The surface our binder covers belongs to a bacterial RES domain-containing protein. It spans helices, strands and loops, and mixes hydrophobic side chains with charges of both signs.

Here is the target: MSTLPPLARVDWRPAWRIVSSRFPPVGLFDAIADPGDLEAIYEIEGLTNPRLRQELGAISLVAPERRISGPGTTPIMAAFTHPNPEGSRFSTGDRGVYYAARDRETAIRETVYHRDRFLARTREPPCRIGMRCYAGDLVAALHDLRGGWPELHDPADYSASQRAAAAWRAAGSDGVVYDSVRHPGGQCVAVFHPDVLRPVVQGAHLTYFWNGERITHVSIADQSLAL

And here is the starting minibinder, 91 residues long: MSKKEYNKEELEELLEEIDESLDEVEEIEDVEEAEERKDEVIERYEKQLSGTNSPVIKNQMIVLMYVLELIVYRKKNGWTREESLGHPGNW

In silico complex, binder last:
Amino acid sequence: MSTLPPLARVDWRPAWRIVSSRFPPVGLFDAIADPGDLEAIYEIEGLTNPRLRQELGAISLVAPERRISGPGTTPIMAAFTHPNPEGSRFSTGDRGVYYAARDRETAIRETVYHRDRFLARTREPPCRIGMRCYAGDLVAALHDLRGGWPELHDPADYSASQRAAAAWRAAGSDGVVYDSVRHPGGQCVAVFHPDVLRPVVQGAHLTYFWNGERITHVSIADQSLAL
Amino acid sequence: MSKKEYNKEELEELLEEIDESLDEVEEIEDVEEAEERKDEVIERYEKQLSGTNSPVIKNQMIVLMYVLELIVYRKKNGWTREESLGHPGNW
């Protein structure tokens, strides 16, 4: 794992990321003008309020020089301050990763797959799941896995890709571009640091329909302006 | 018109008062009433703290507004605390 894959320029305008609507569309990182202030906010919150600490996540997981703030940055920073403890393709859960796709349909199919697995374990009754779509330009040099690395595209076993990502992150990689396993012909990125990404804007609202066993369809609504 | 600077202990007392106000808003079941109380809390602390140029206090007002918006956002959507603290979408 000491050898990095070749770099490729990724230029997707936009890239698509989908998150649960349970995360608010605007948050703390959008409101802070200077990312240098984030450390002081976290230090103060550590003194006084566990509720706020829970909502802010773990800023220490992001190196100070790589932090971002300002409009459109909360959906980005939150991926890194709230790592998924169950892990993902390129993380065991010890680090956050920002996932996005070249096409909106690819982002939908990737998130449907992972939401299905999560919900299947919970016995959640039939329900509608609100999802929020973000669009942001992605212009970055990322390590290119497309068209190869079959162990890193395993549909079920993420252990090889998790080990590779840990080694590449330690070697200074900003992330990878790879083939979508859930949408043949689609492309995804896994980004390791927030300052690789440009601020995002909210796109369409989505509803995933869970029937108690699987998500059976997705509806896509026109973009709303929240006031 | 006070140009009050807050020492650590005074800041901790202020933040405890803020936390009590957050609990009050969270306990309100009616969403419209909770939103009105949120606006009252924000207005009260803006008036109380208007005389400071402290970056620490200004950032705390931003955090207060963020947490209040989150509380009301959860109420508007009928989500439990666990459901609203779920992880960002991953692949």
């Amino acid at each position: 794992m000491s050898t990095l894959p070749p770099l490729a320029r990724v230029d997707w305008r936009p890239a698509w990321r989908i998150v649960s609507s349970r995360f608010p569309p605007v948050g703390l990182f959008d409101a802070i003008a200077d990312p240098g202030d984030l450390e002081a906010i976290y230090e103060i919150e550590g003194l006084t309020n566990p509720r706020l600490r829970q909502e802010l996540g773990a800023i220490s997981l992001v190196a100070p020089e790589r932090r971002i703030s300002g409009p459109g940055t909360t959906p980005i920073m939150a991926a890194f301050t709230h790592p998924n403890p169950e892990g993902s393709r390129f993380s065991t859960g010890d680090r956050g990763v920002y996932y996005a796709a070249r096409d909106r349909e690819t982002a939908i199919r990737e998130t449907v797959y992972h939401r299905d697995r999560f919900l299947a374990r919970t016995r959640e009754p039939p329900c509608r799941i609100g999802m929020r779509c973000y669009a942001g330009d992605l212009v970055a040099a990322l390590h290119d896995l497309r068209g190869g690395w079959p162990e890193l595209h395993d549909p079920a076993d993420y252990s090889a890709s998790q080990r590779a990502a840990a080694a590449w992150r330690a070697a200074g990689s900003d992330g990878v571009v790879y083939d979508s396993v859930r949408h043949p012909g689609g492309q995804c990125v896994a980004v390791f640091h927030p300052d690789v990404l440009r601020p995002v804007v909210q796109g369409a609202h989505l509803t995933y329909f869970w029937n108690g066993e699987r998500i059976t369809h997705v509806s896509i609504a026109d973009q709303s302006l929240a006031l | 018109m006070s140009k009050k600077e807050y020492n650590k202990e005074e800041l901790e007392e202020l933040l405890e008062e803020i936390d009590e106000s957050l609990d009050e808003v969270e306990e309100i079941e009616d969403v419209e009433e909770a939103e009105e109380r949120k606006d009252e809390v924000i207005e009260r602390y803006e008036k109380q703290l208007s005389g400071t140029n402290s970056p620490v206090i200004k950032n705390q007002m931003i955090v207060l507004m963020y947490v209040l918006e989150l509380i009301v956002y959860r109420k508007k959507n009928g989500w439990t605390r666990e459901e609203s603290l779920g992880h960002p979408g991953n692949w």

Every verdict on binding is a prediction from a modelled interface, so structures and outcomes are computed, never measured. Edits are always in the binder, and we compare each mutant with the parent, meaning the best design so far.

## Position 79

We begin with W79->D, in a loop. The starting design has no reliable placement on the target, so we cannot say what the tryptophan touches. The edit is predicted to be tolerated. The aspartate finds no lasting partner, and we keep the starting design.

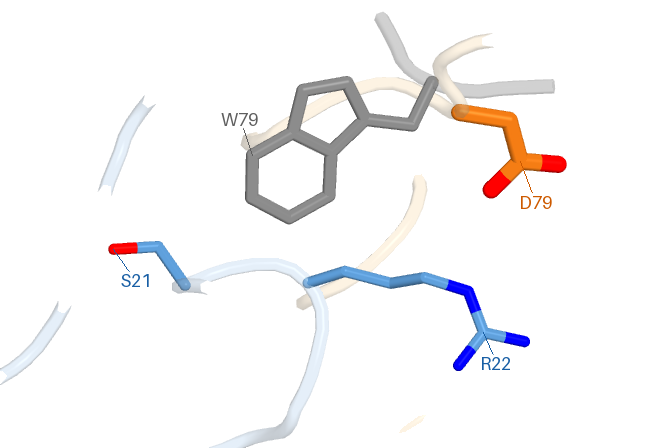
W79->D beside target S21 and R22, with the old side chain gray, the new one orange and target residues blue. These views use one predicted model apiece and draw its polar contacts as dashes; only those that persist from model to model count as bonds in the text.

## Position 62

I62->H puts a polar ring into helix 3, where the isoleucine's contacts are likewise unknown. This mutant scores below the parent and is dropped. Its placement is also uncertain, so contacts cannot explain the result.

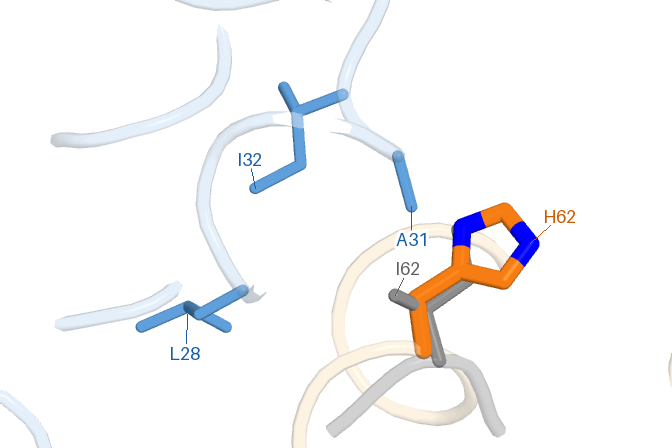
I62->H with target L28, A31 and I32.

## Positions 15 and 22

L15->I and L22->I replace two helix 1 leucines whose partners we cannot yet assign. The pair brings a predicted loss, and the leucines stay. No clear pose emerges, though isoleucine branches close to the backbone and may suit a helix less well.

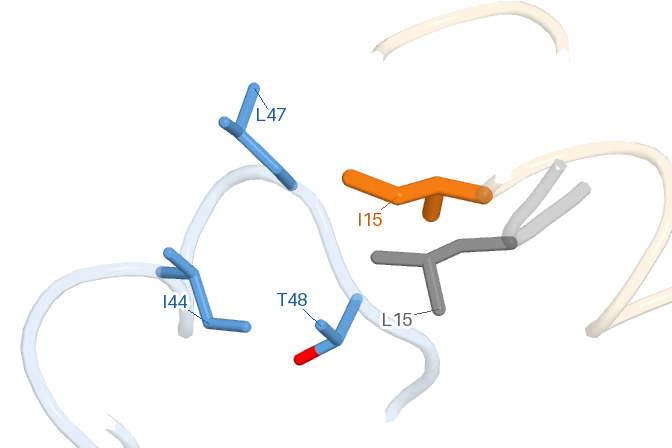
L15->I near target I44, L47 and T48.

## Position 67

V67->I adds one carbon in helix 3, again with no dependable view of the old contacts. It is predicted to be advantageous, and this mutant becomes the parent. We can now place the binder, with I67 just grazing target E55. Extra bulk may help seat the helix, but so light a contact explains little.

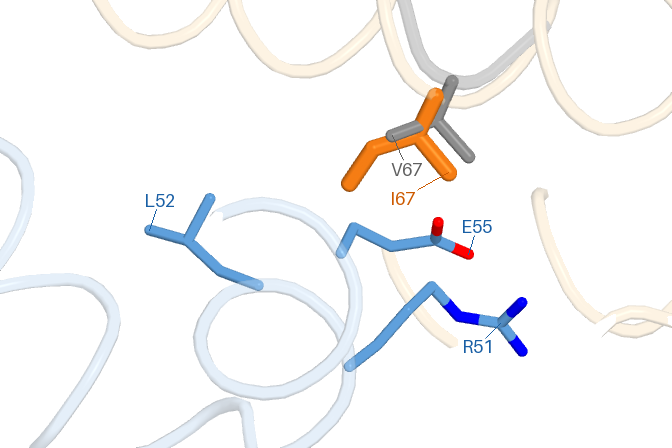
V67->I among target R51, L52 and E55.

## Position 12

E12->K reverses a charge in helix 1, where the glutamate has no consistent target contact. The mutant scores about level with the parent and is not kept. The lysine rests against target L47, apparently adding little.

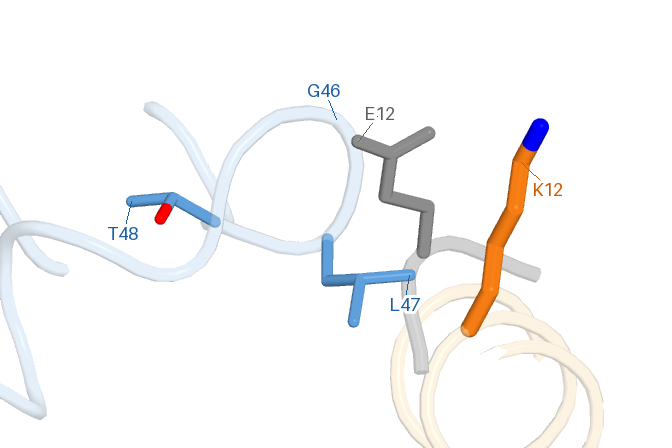
E12->K beside target G46, L47 and T48.

## Position 26

Further along helix 1, E26->N replaces a glutamate that forms a salt bridge with target R51. The edit is predicted to be damaging, so E26 stays. The mutant has no trustworthy pose, suggesting that the charge pair helps hold the binder and that a shorter, neutral amide cannot substitute.

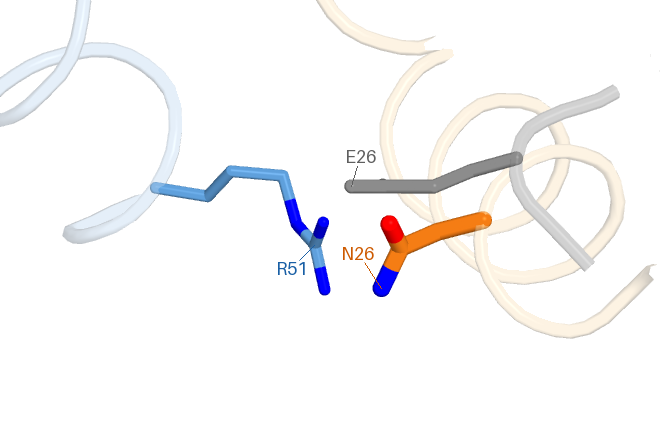
E26->N with target R51.

## Positions 67 and 88

Now I67->Q comes with P88->V. The isoleucine brushes target E55, while the loop proline lies against target V19, F23 and A78. The predicted loss is large, and both edits are discarded. The pose becomes uncertain again. A polar group at 67 or a looser loop could be responsible, but this mutant cannot separate them.

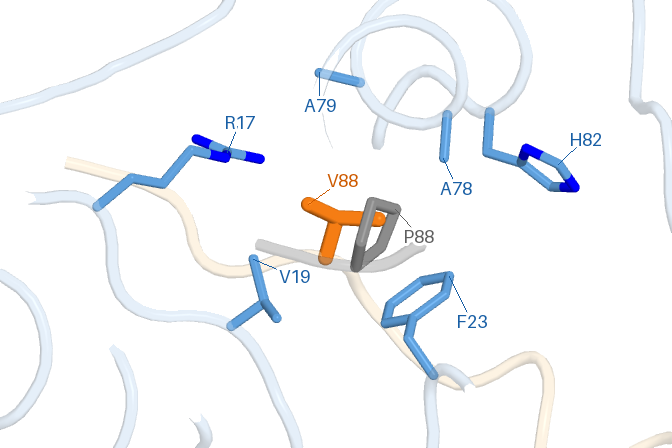
P88->V amid target residues including V19, F23 and A78.

## Positions 23 and 85

D23->N neutralizes another helix 1 salt bridge to target R51, and L85->G removes a helix 4 side chain resting on target Q54 and E55. Together they are predicted to be tolerated, leaving the parent unchanged. N23 hydrogen-bonds to target R51, which may cushion the missing charge, while G85 makes no regular contact.

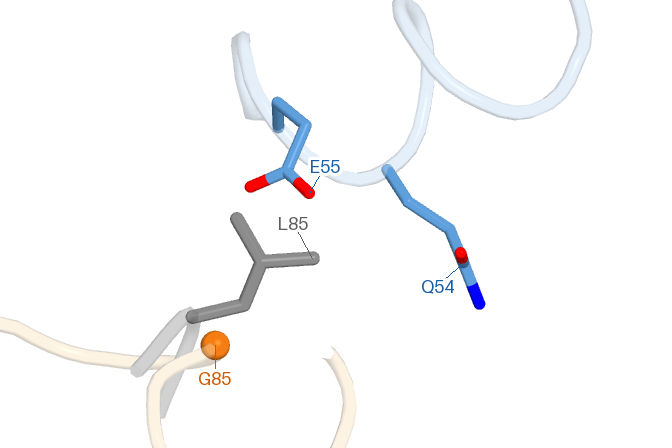
L85->G beside target Q54 and E55.

## Position 85

L85->K changes that same leucine, which lies on target Q54 and E55. We see no clear predicted change, and keep leucine. The lysine only skims target Q54, binder R81 loses its hydrogen bond to that residue, and binder H87 leaves target P85. With glycine also tolerated, packing at binder position 85 seems dispensable.

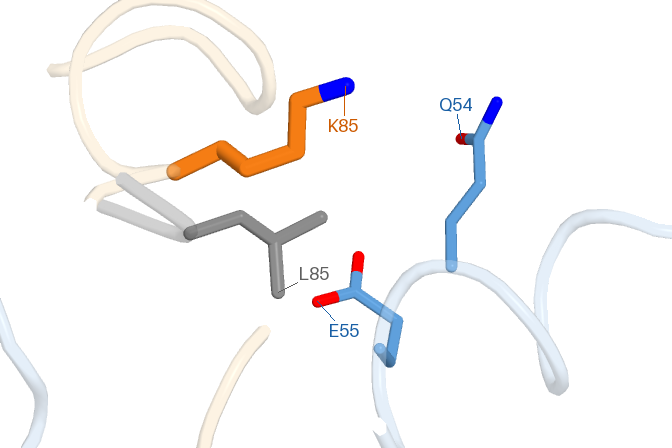
L85->K with target Q54 and E55.

## Positions 47 and 63

K47->E alters a helix 2 residue with no stable target partner. Alongside it, V63->L enlarges a helix 3 residue that only just reaches target L28, I41, E45 and L52. The mutant scores above the parent, and both edits carry forward.

L63 nestles against target L28, I32, I41 and L52, while binder E47 remains unengaged. Binder L11 and E12 also meet target L47, and binder H87 leaves target N84. Better filling of a hydrophobic patch is a plausible reason, though neither edit is tested alone.

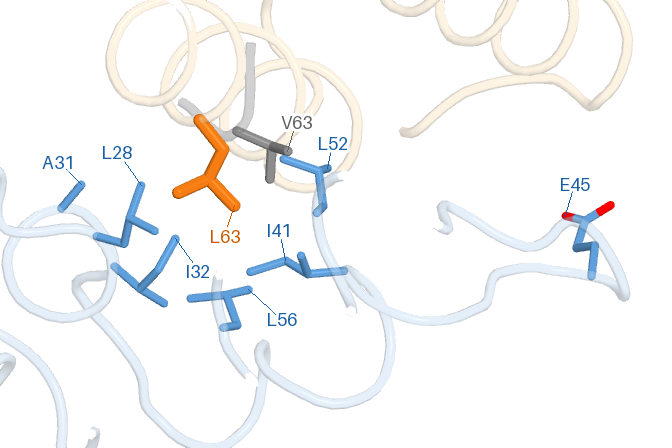
V63->L among target residues including L28, I32, I41 and L52.

## Position 66

Y66->K replaces a helix 3 ring lying across target V26, G27, L28 and A31. The result is a predicted gain, giving us a new parent. Lysine retains contact with target V26 and A31. Elsewhere, binder Q60 meets target L52 and binder L64 meets target N49, while binder L85 leaves target E55. Perhaps the slimmer side chain lets the helix settle more favorably.

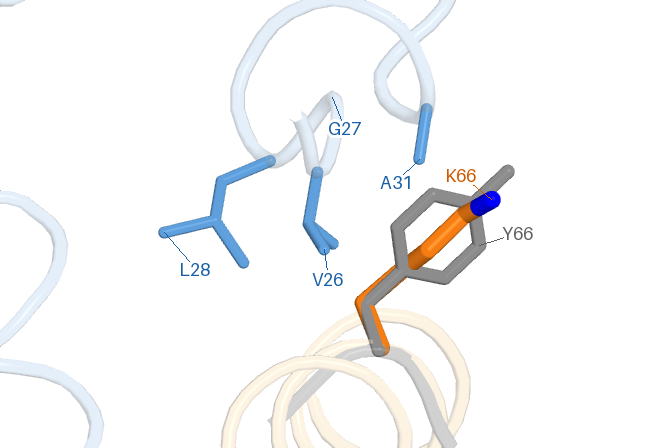
Y66->K against target V26, G27, L28 and A31.

## Positions 64, 74, 86 and 90

Here we combine L64->K, R74->S, G86->P and N90->Q. In helix 3, L64 touches target N49 and L52, and R74 pairs with target E55. G86 grazes target F23 and H82, while N90 contacts target N84 and S88 and hydrogen-bonds to the target's G87 backbone. The combination is predicted to be damaging and is set aside.

K64 forms a salt bridge with target E45, S74 disengages, P86 lies on target F23, A78 and H82, and Q90 brushes target T111, H114 and R115. Binder R81 takes over the bridge to target E55. The new charge pairs may not repay the lost packing, but no single edit can be blamed.

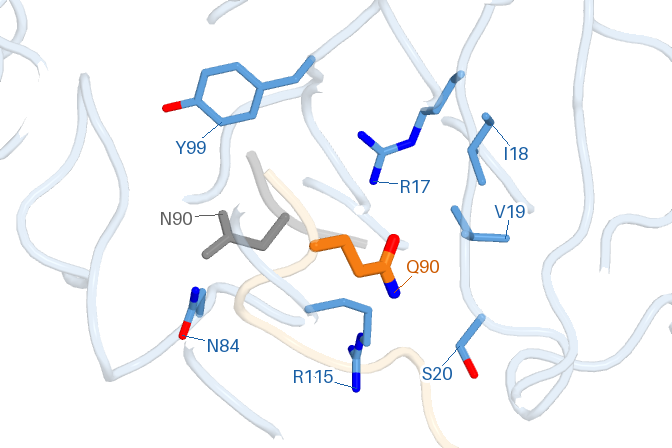
N90->Q with target residues including N84, Y99 and R115.

## Positions 60 and 84

Q60->D and S84->K each replace a residue that hydrogen-bonds to the target's backbone, at I41 and R22 respectively. Q60 also touches target L52. This pair scores below the parent, which we retain. D60 sits against the like-charged target E45, and K84 finds no lasting partner. Repulsion and missing hydrogen bonds could both contribute.

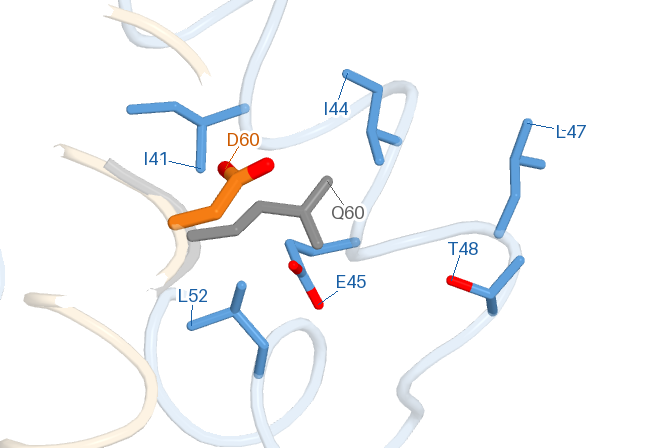
Q60->D near target residues including I41, E45 and L52.

## Position 89

G89->N adds a side chain where the loop lightly touches target R17, I18, V19 and F23. The prediction is essentially unchanged, and glycine stays. Asparagine grazes only target R17, while binder L85 regains target E55, so the amide seems to find little to grip.

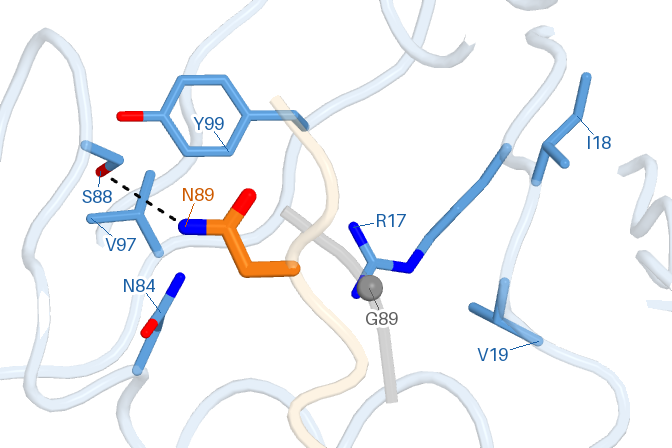
G89->N with target residues including R17, I18 and V19.

## Positions 15, 23, 73 and 84

This mutant carries L15->R, D23->V, Y73->W and S84->D. In the parent, L15 touches target L47, D23 pairs with target R51, and S84 bonds to the target's R22 backbone. Y73 rests on target P24 and P25 and hydrogen-bonds to target R132 and the S21 backbone. We get a predicted loss and keep none of these edits.

R15 spreads over target L47, T48 and N49, V23 disengages, and D84 merely brushes target F23. W73 lies on target R22, P24 and P25 without the tyrosine's hydrogen bonds, and binder V56 and L64 lose packing. The missing polar contacts are a likely cost, though we cannot apportion it.

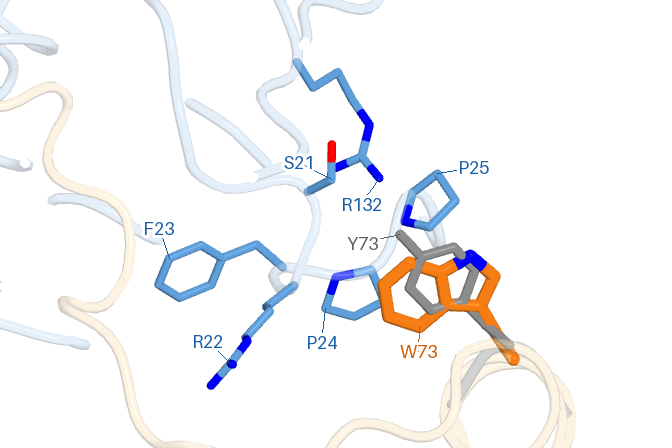
Y73->W among target residues including S21, P24, P25 and R132.

## Position 57

I57->Y enlarges a helix 3 residue in glancing contact with target I44. It is predicted to be tolerated, but is not adopted. Tyrosine makes no persistent contact, suggesting a position at the interface's margin.

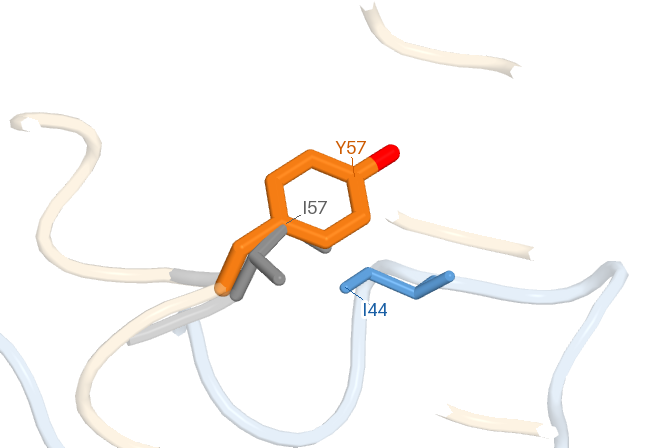
I57->Y beside target I44.

## Position 88

P88->R replaces the loop proline, now resting on target V19 and A79. Mutant and parent score much alike, so proline remains. Arginine lies against target H82 and hydrogen-bonds to it. Nearby, binder H87 gains target F118, and binder N90 trades target N84 for V19. This loop appears able to exchange contacts at little cost.

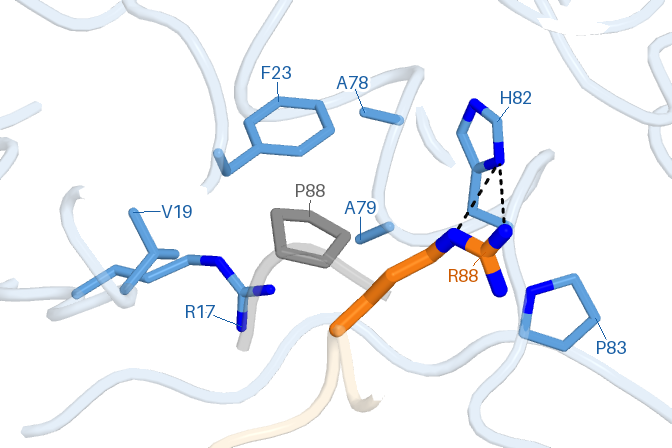
P88->R with target residues including V19, A79 and H82.

## Positions 55, 70, 87 and 90

Now consider P55->R, L70->I, H87->D and N90->I. In helix 3, P55 has no regular partner, while L70 covers target P24, V26, L28 and E55. In the loop, H87 skims target F23 and H82, and N90 engages target N84, S88 and the G87 backbone. The set is predicted to be advantageous, and all four edits are kept.

R55 forms a salt bridge with target D37, and D87 forms one with target R115 while leaning on target R22. I70 keeps the leucine's partners, and I90 only grazes target T111, H114 and R115. Complementary charges plausibly help, but the credit belongs to the group.

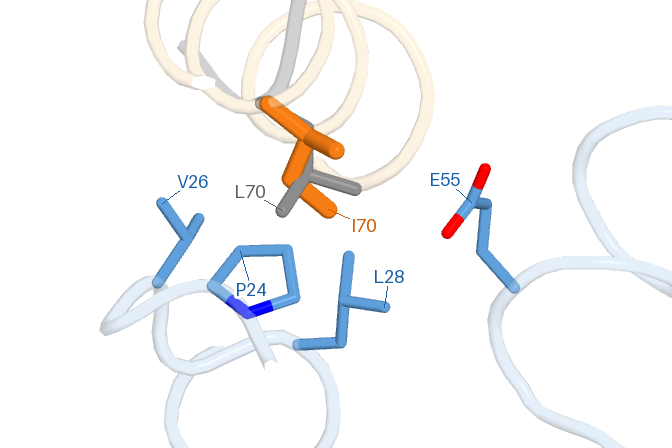
L70->I against target P24, V26, L28 and E55.

## What the target wants

That last mutant is the best design overall, with a large predicted gain over the start. It carries K47->E, P55->R, V63->L, Y66->K, V67->I, L70->I, H87->D and N90->I.

Its sequence is: MSKKEYNKEELEELLEEIDESLDEVEEIEDVEEAEERKDEVIERYEEQLSGTNSRVIKNQMILLMKILEIIVYRKKNGWTREESLGDPGIW

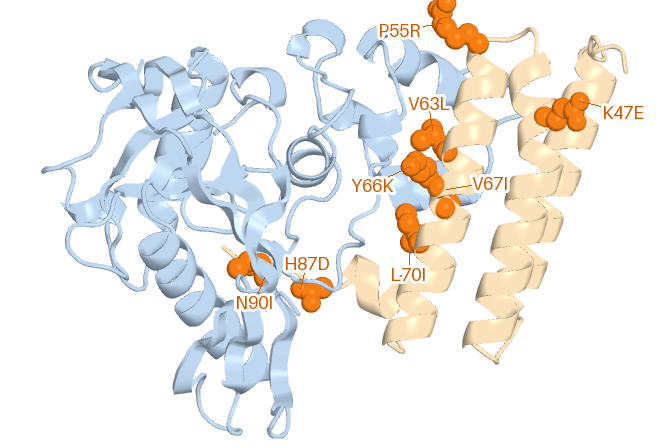
The final complex, with the target pale blue, the binder pale orange and side chains that differ from the start as orange spheres.

The predictions favor a hydrophobic face on helix 3, with binder L63, I67 and I70 covering the patch around target V26, L28, I32, I41 and L52. Beside that face, they prefer lysine to tyrosine at binder position 66. Binder W91 also lies against target Y99, A107 and their neighbors, although no edit tests it.

Around this core, the favored design matches charges. Binder D19, D23 and E26 face target R51, while binder R55, R74 and D87 pair with target D37, E55 and R115 respectively. Binder Q60, Y73 and S84 supply hydrogen bonds to the target's backbone. Positions 12, 57, 85 and 89 appear more forgiving.

The predictions argue against asparagine at binder position 26 and histidine at 62. Less certainly, because those edits come in groups, they discourage isoleucines at 15 and 22, polar replacements at 64 and 67, an acid at 60 beside target E45, and giving up the backbone hydrogen bonds.